The target is the PsbP protein from Marinilabiliales.

Target sequence: MRIPSFKISALLILILMFSCNTDIKKSELKMVNVIDLNGKFQVKLPENWKKEFNTTESSSGIISSDTARELKNKVIINVNWNLDTVYINPNLEQTLDSLNATVGLKTQMQKSGKIRAYRTSFNFSSGYDSTEKMQRNQYLYVLKKDSIKGYILMTATIFGDSILTEQSELVAEIVKTIKMNK

Starting binder: SSEEEALKKAIELQKNIYDYLREKGYRQAIFIAIFYYPGEKGKFKIGLNLVYVNKKTEKVYSIQKKFIFEKGKSNALEAAKEVFKEIDEKIKKS

Folding the sequences together gives this model.
Amino acid sequence: MRIPSFKISALLILILMFSCNTDIKKSELKMVNVIDLNGKFQVKLPENWKKEFNTTESSSGIISSDTARELKNKVIINVNWNLDTVYINPNLEQTLDSLNATVGLKTQMQKSGKIRAYRTSFNFSSGYDSTEKMQRNQYLYVLKKDSIKGYILMTATIFGDSILTEQSELVAEIVKTIKMNK
Amino acid sequence: SSEEEALKKAIELQKNIYDYLREKGYRQAIFIAIFYYPGEKGKFKIGLNLVYVNKKTEKVYSIQKKFIFEKGKSNALEAAKEVFKEIDEKIKKS
Repeated sequence: MRIPSFKISALLILILMFSCNTDIKKSELKMVNVIDLNGKFQVKLPENWKKEFNTTESSSGIISSDTARELKNKVIINVNWNLDTVYINPNLEQTLDSLNATVGLKTQMQKSGKIRAYRTSFNFSSGYDSTEKMQRNQYLYVLKKDSIKGYILMTATIFGDSILTEQSELVAEIVKTIKMNK
Repeated sequence: SSEEEALKKAIELQKNIYDYLREKGYRQAIFIAIFYYPGEKGKFKIGLNLVYVNKKTEKVYSIQKKFIFEKGKSNALEAAKEVFKEIDEKIKKS
């Protein structure tokens, strides 16, 4: 059987053009600096996302997401400052596995490191909800700077069977913008 | 130990909240319990950072609470009932 070469070439060119257009069309969200109500931290978030603030005597937080998108296309960001010392220990993976399992999540990756001047604990977990036929994906970051009281907890929740590259890059970008204030 | 009891209480608290939200038609609930040791005999704190989403409206909610537990005395279900109240209040206000 003979396949015309121009049809194969046209398909390959179309695929490549899709790839290039996707990379070129990578959306640059306008990011704005958002300061929590108690002035304990700041973070850059997309300008057009809804921002809701909360505070207690010993914590403050910002929750933000794109309200114009369907749930499966959202990245839900929750950033909180907490006065108390946190004992999520990345080396106690079994402990976090037990907590995650309670809500149908399995830890996929856990590590400690640094993001700029902050010690970090990182956990990525996911689970398939067979009733909703939808995967849940959760990033968790704990940021600590020894010279500043309290810690930052950031979660990023993404629903859908896979995480798009732009979503994971946005999460990484946001966490890098977090600054704790004295 | 206090660490084992704190984890057990956090698991119980998280499970009760997760089940409650699913029964009320809130799917894809995200629950994070962070716990720490208070340094006092038989006491520990459990921090709750809850995110939940209405399946139909796709509205997003968050709750932050802290609980002080005493070994052998405190009840995770009673703590969960406090969270149920706040969940319902946030839904009503929205």

All structures and effects on binding here are computed predictions, presumably reasonable but not measured.

## Mutant 1: R22I/F35T/V51I

Q: In the starting binder, our first reference, R22 forms a salt bridge with target D129, F35 meets target T95 and Y87's backbone, and V51 touches target I63 and N78. Would R22I/F35T/V51I strengthen binding?

A: No, predicted binding weakens sharply. The salt bridge disappears, T35 only grazes target T85, and I51 keeps just target N78. Any of these losses could contribute.

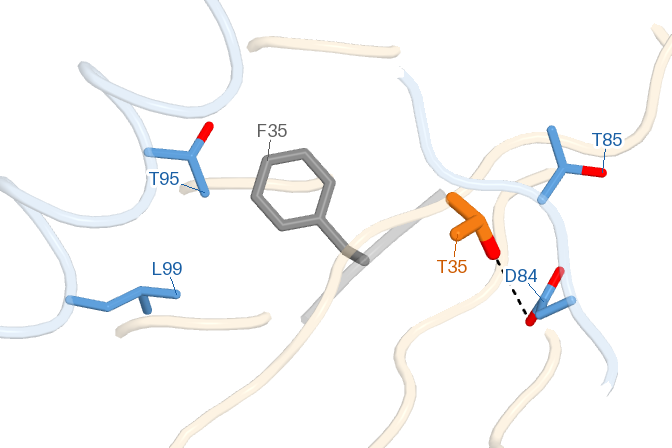
F35T near target T85 and T95, with the old side chain gray, the new one orange and target residues blue. The close-ups each come from a single predicted structure, whose polar contacts are dashed; only those that persist from model to model count as bonds in the text.

## Mutant 2: L7F/Y18F

Q: Binder L7 rests against target T95 and L99, and Y18 against target V103. L7F/Y18F: good idea or bad idea?

A: Bad idea; modelled binding drops steeply. F18 keeps its contact, while F7 trades target L99 for S98. The ring may fit this helix poorly, or the missing tyrosine hydroxyl may matter.

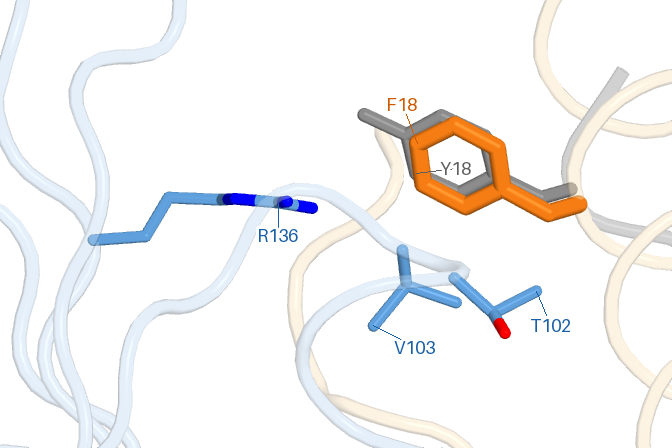
Y18F beside target T102, V103 and R136.

## Mutant 3: A29K/V51I

Q: Binder A29 brushes target R136, and V51 contacts target I63 and N78. How would A29K/V51I fare?

A: Likely far worse than the reference. The binder cannot be placed reliably, so its new contacts are unknown. Repulsion between the lysine and target R136 is one possible cause.

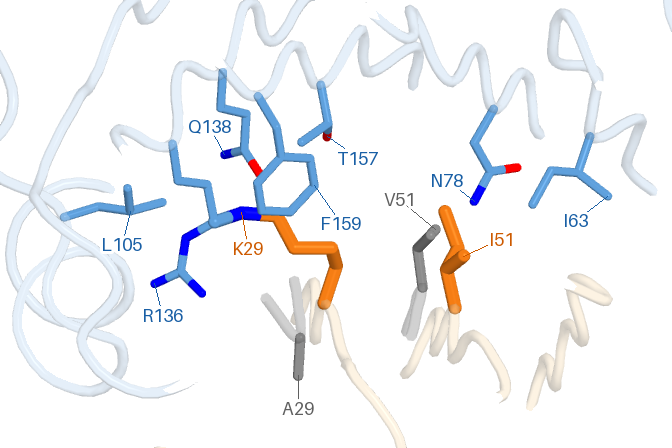
A29K/V51I with target I63, N78 and R136.

## Mutant 4: L7F/Y18H/R27K

Q: Binder L7 and Y18 line the target helix at T95, L99 and V103, while R27 pairs with target E132. Should L7F/Y18H/R27K be avoided?

A: Yes, predicted binding falls heavily. F7 again misses target L99, H18 retains target V103, and K27 loses the salt bridge. Lysine preserves the charge but may lack arginine's reach.

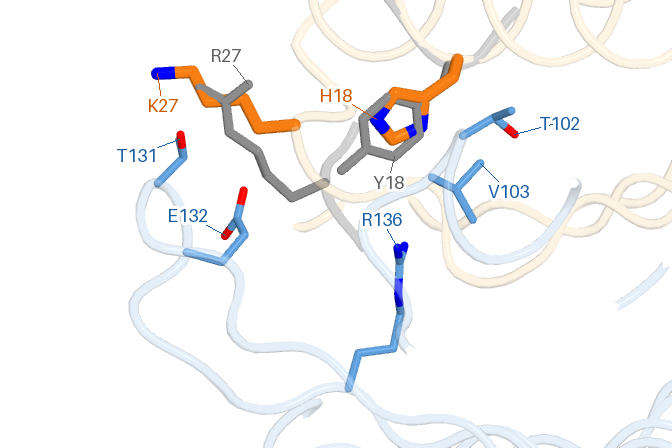
R27K and Y18H with target V103, E132 and R136.

## Mutant 5: L7M/F31I/Y36V

Q: Binder L7 touches target T95 and L99, F31 has no stable partner, and Y36 lies against target D84 and T85. Would skipping L7M/F31I/Y36V mean missing a better binder?

A: No, computed binding declines greatly. I31 gains target L140, L153 and T155, but M7 loses target L99, and V36 only skims target V86 and Y87. The losses seem to outweigh the new packing.

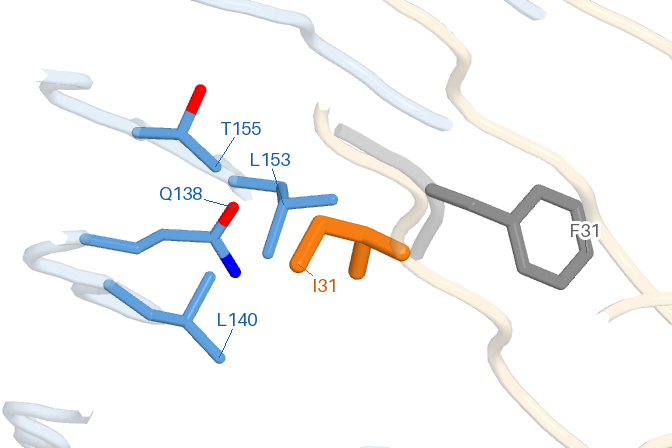
F31I near target L140, L153 and T155, with the old binder overlaid on the new pose.

## Mutant 6: I32V/V53S

Q: Binder I32 makes no lasting contact, and V53, on strand 2, meets target L71. Does I32V/V53S improve or worsen binding?

A: It worsens predicted binding considerably. V32 grazes target L99, S53 loses its contact, and salt bridges from binder R22 and K55 vanish. Small, polar serine is probably a poor partner for leucine.

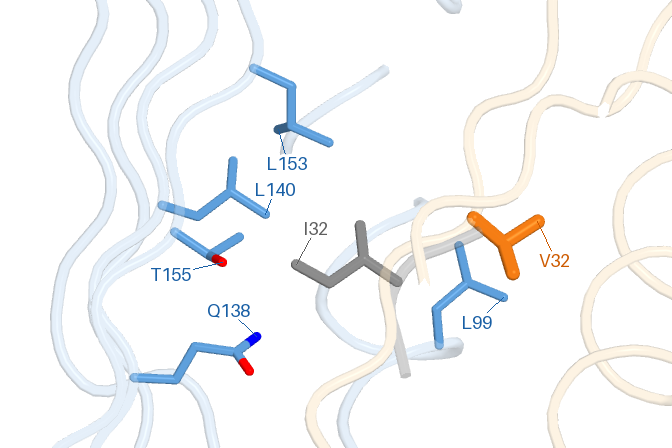
I32V near target L99, L140 and L153.

## Mutant 7: A10K/Y37F

Q: Binder A10 and Y37 lightly touch target L99 and Y87, respectively. With A10K/Y37F, would binding get stronger?

A: No, it is expected to get much weaker. K10 presses against target L99, F37 has no steady partner, and the binder shifts. The long lysine may crowd the meeting helices.

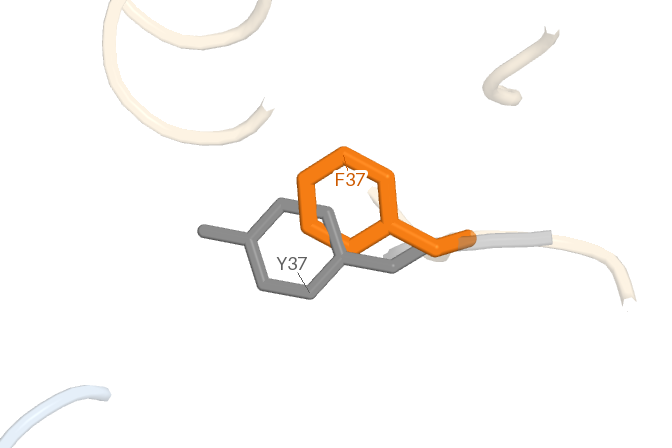
Y37F, with no target residue close enough to draw.

## Mutant 8: Y36F/V60I/Q64N

Q: Binder Y36 touches target D84 and T85, V60 touches target I63 and I76, and Q64 hydrogen-bonds to target N54, S59 and N80. Is Y36F/V60I/Q64N a good idea?

A: Good idea; predicted affinity rises, and this becomes the reference. I60 keeps both target isoleucines, perhaps filling the space better. But F36 loses its contacts and N64 its hydrogen bonds, so the contacts don't readily explain the gain.

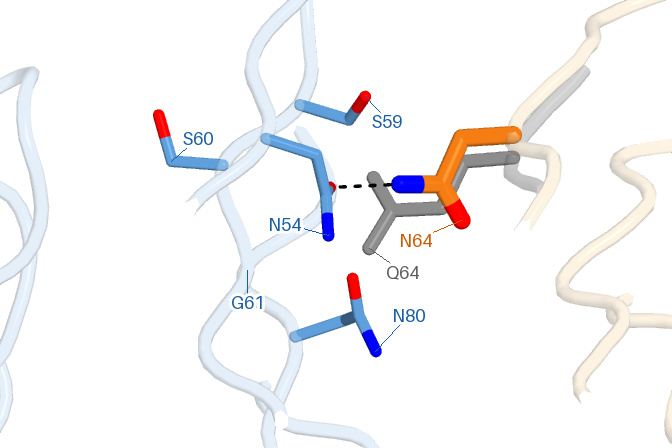
Q64N beside target N54, S59 and N80.

## Mutant 9: A10F/A29L

Q: Binder A10 brushes target L99, and A29 now sits against target T157. How would A10F/A29L compare with the reference?

A: Likely much worse. F10 contacts target L99, L29 moves to target F159, and binder L7 loses target T95. Both alanine sites may be short of room.

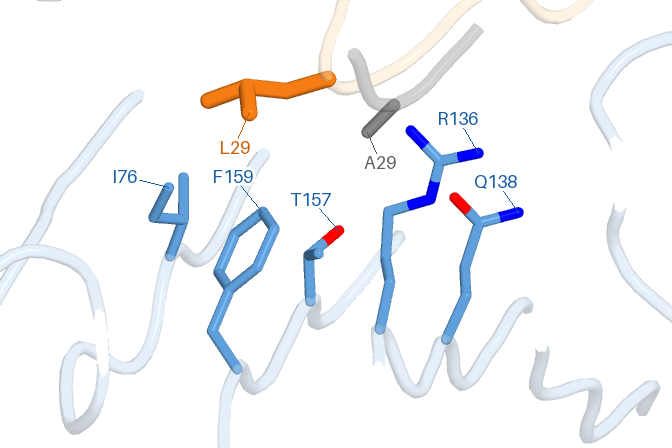
A29L near target T157 and F159.

## Mutant 10: Q28V/K45Q

Q: Binder Q28 hydrogen-bonds through its backbone to target R136, and K45 forms a salt bridge with target D84. Should Q28V/K45Q be avoided?

A: No, it boosts modelled binding, and both changes join the reference. V28 makes only glancing contacts, while Q45 hydrogen-bonds to target D84 and Y151 and leans on that tyrosine. An amide serving two partners may be worth more than the salt bridge, though neither change is tested alone.

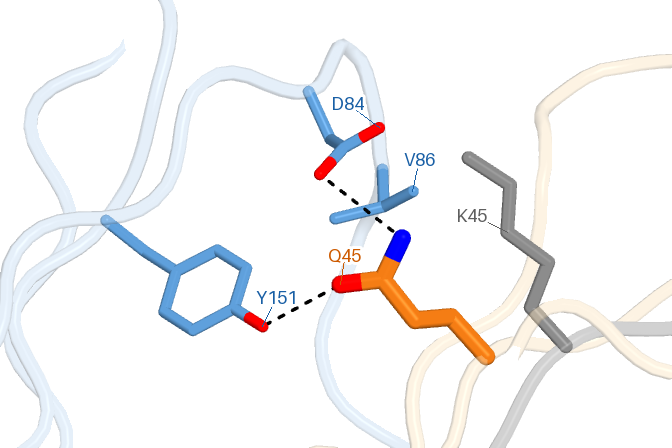
K45Q with target D84, V86 and Y151.

## Mutant 11: L7K/I30R/P38A

Q: Binder L7 contacts target T95, S98 and L99, I30's backbone bonds to target Q138, and P38 rests on target Y87. Would dropping L7K/I30R/P38A cost us a better binder?

A: No, predicted binding declines sharply. The pose shifts: K7 hydrogen-bonds to target S98 but loses L99, R30 meets target T155, and A38 loses contact. New charges may sit badly at these formerly hydrophobic positions.

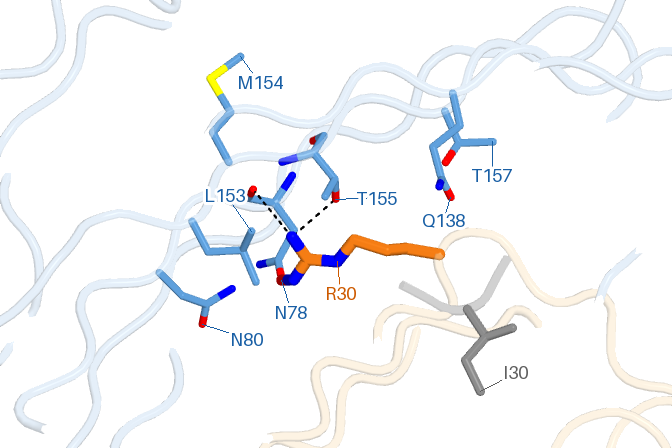
I30R near target Q138, L153 and T155.

## Mutant 12: V28A/I30L

Q: Binder V28 skims target R136, Q138 and F159, and I30's backbone bonds to target Q138. Does V28A/I30L help or hurt?

A: It hurts predicted binding. Both new residues make only faint contacts, and binder I34 loses its backbone bond to target N89. Strand 1 may be seated less well.

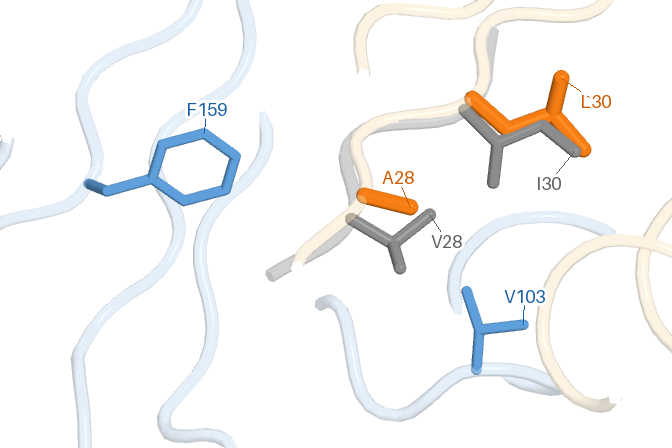
V28A/I30L with target V103 and F159.

## Mutant 13: A29Y/N49L

Q: Binder A29 touches target Q138 and T157, while N49 hydrogen-bonds to target N78 and T155. Would A29Y/N49L bind more strongly?

A: No, computed binding is far weaker. Y29 reaches target I76, T157 and F159, and L49 still lies against target N78 and T155, but without hydrogen bonds. Covering polar groups with leucine is probably costly, and bulk at binder position 29 may be too.

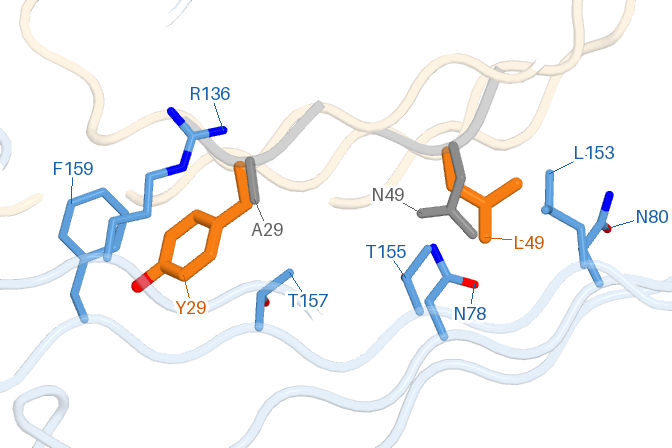
N49L and A29Y with target N78, T155, T157 and F159.

## Mutant 14: F31I/F35V

Q: Binder F31 now contacts target Q138, L140 and T155, and F35 nestles among target V86, Y87, I88, V142 and Y151. F31I/F35V: good idea or bad?

A: Neither, really. Predicted binding holds about steady, and the reference stays. I31 only grazes target V103 and R136, and V35 has no firm contact. New hydrogen bonds from binder R22 and V28 might compensate, but the contacts leave this tolerance largely unexplained.

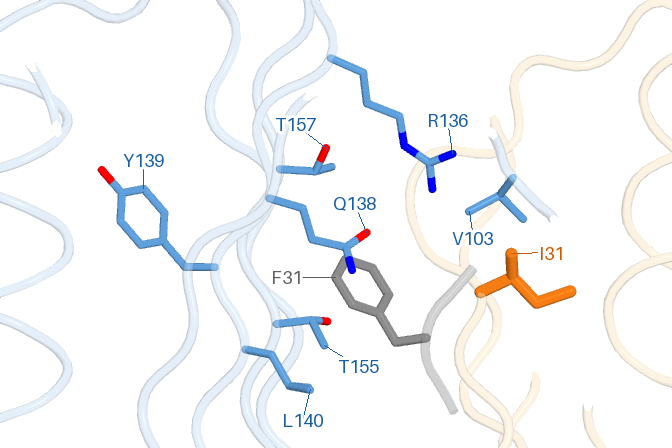
F31I near target V103, R136 and L140.

## Mutant 15: E3V/K55L

Q: Binder E3 hydrogen-bonds to target N91, and K55, in a loop, pairs with target E132. How would E3V/K55L fare?

A: Likely worse than the reference. V3 merely brushes target N91 and T95, and L55 loses contact. Hydrophobic side chains cannot make either polar link, which plausibly explains the decline.

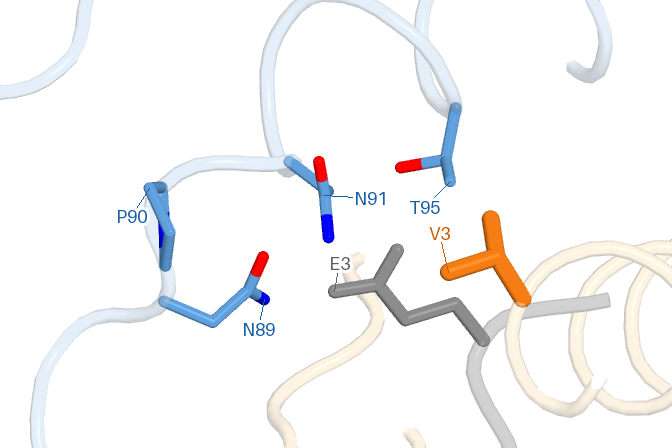
E3V beside target N91 and T95.

## Mutant 16: Y18M/I60V

Q: Binder Y18 touches target V103 and hydrogen-bonds to target R136, while I60 meets target I76. Is Y18M/I60V one to avoid?

A: Yes, expected binding drops steeply. M18 keeps only target V103, V60 retains target I76, and strand 1 loses its links to target N89 and P90. Losing tyrosine, shrinking isoleucine or both could be responsible.

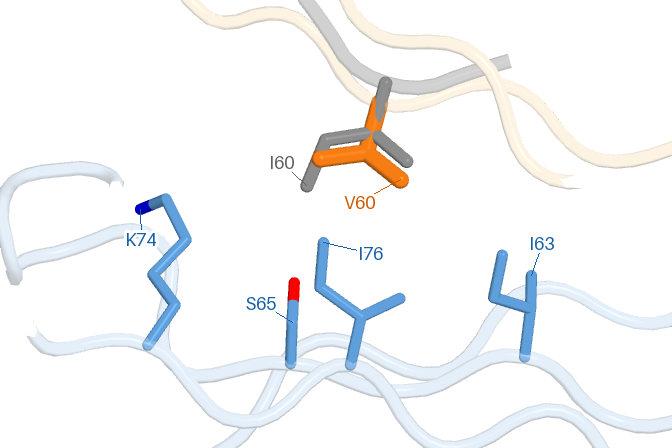
I60V with target I63 and I76.

## Mutant 17: Q14L/I30V

Q: Binder Q14 touches target L99 and V103, hydrogen-bonding to the former's backbone, and I30's backbone bonds to target Q138. Would leaving out Q14L/I30V mean missing a better binder?

A: Yes, it is predicted to bind better and becomes the reference. L14 lies against target L99, T102 and V103, while V30 just grazes target Q138. Leucine probably suits this largely hydrophobic helix face, though the valine may contribute.

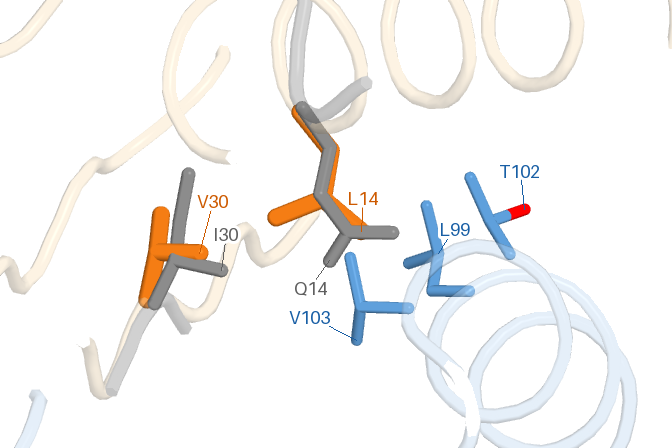
Q14L/I30V with target L99, T102 and V103.

## What this target wants

The overall best design carries Q14L/Q28V/I30V/Y36F/K45Q/V60I/Q64N. It is predicted to bind far better than the start, with a confidently modelled interface.

Final binder: SSEEEALKKAIELLKNIYDYLREKGYRVAVFIAIFFYPGEKGKFQIGLNLVYVNKKTEKIYSINKKFIFEKGKSNALEAAKEVFKEIDEKIKKS

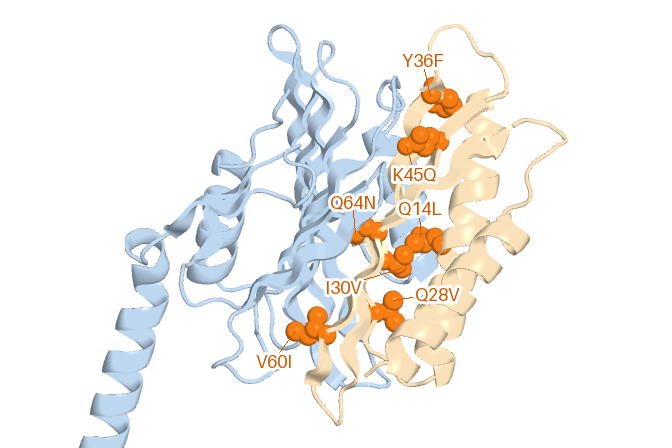
The final complex, with the target pale blue, the binder pale orange and changed side chains as orange spheres.

Because changes always come in groups, the preferences at single positions are inferences. The predictions favor leucines at binder positions 7 and 14 against the target helix around L99, and tyrosine at 18 to reach target V103 and R136. On the binder's sheet, they favor branched hydrophobic residues: V51, V53 and I60 cover target I63, L71 and I76. Binder F31 and F35 pack broadly, yet replacing them together with smaller hydrophobic residues looks neutral.

Polar parts of the target appear to need matching partners. Binder Q45 offers an amide to target D84 and Y151, and N49 does the same for target N78 and T155. Binder R22, R27 and K55 supply positive charge to target D129 and E132, while strand 1 pairs its backbone with target Y87 and N89.

The predictions disfavor large residues in place of binder A10 and A29, positive charge at 7 and 30, serine at 53, and hydrophobic replacements for the polar contacts at 3, 22, 49 and 55.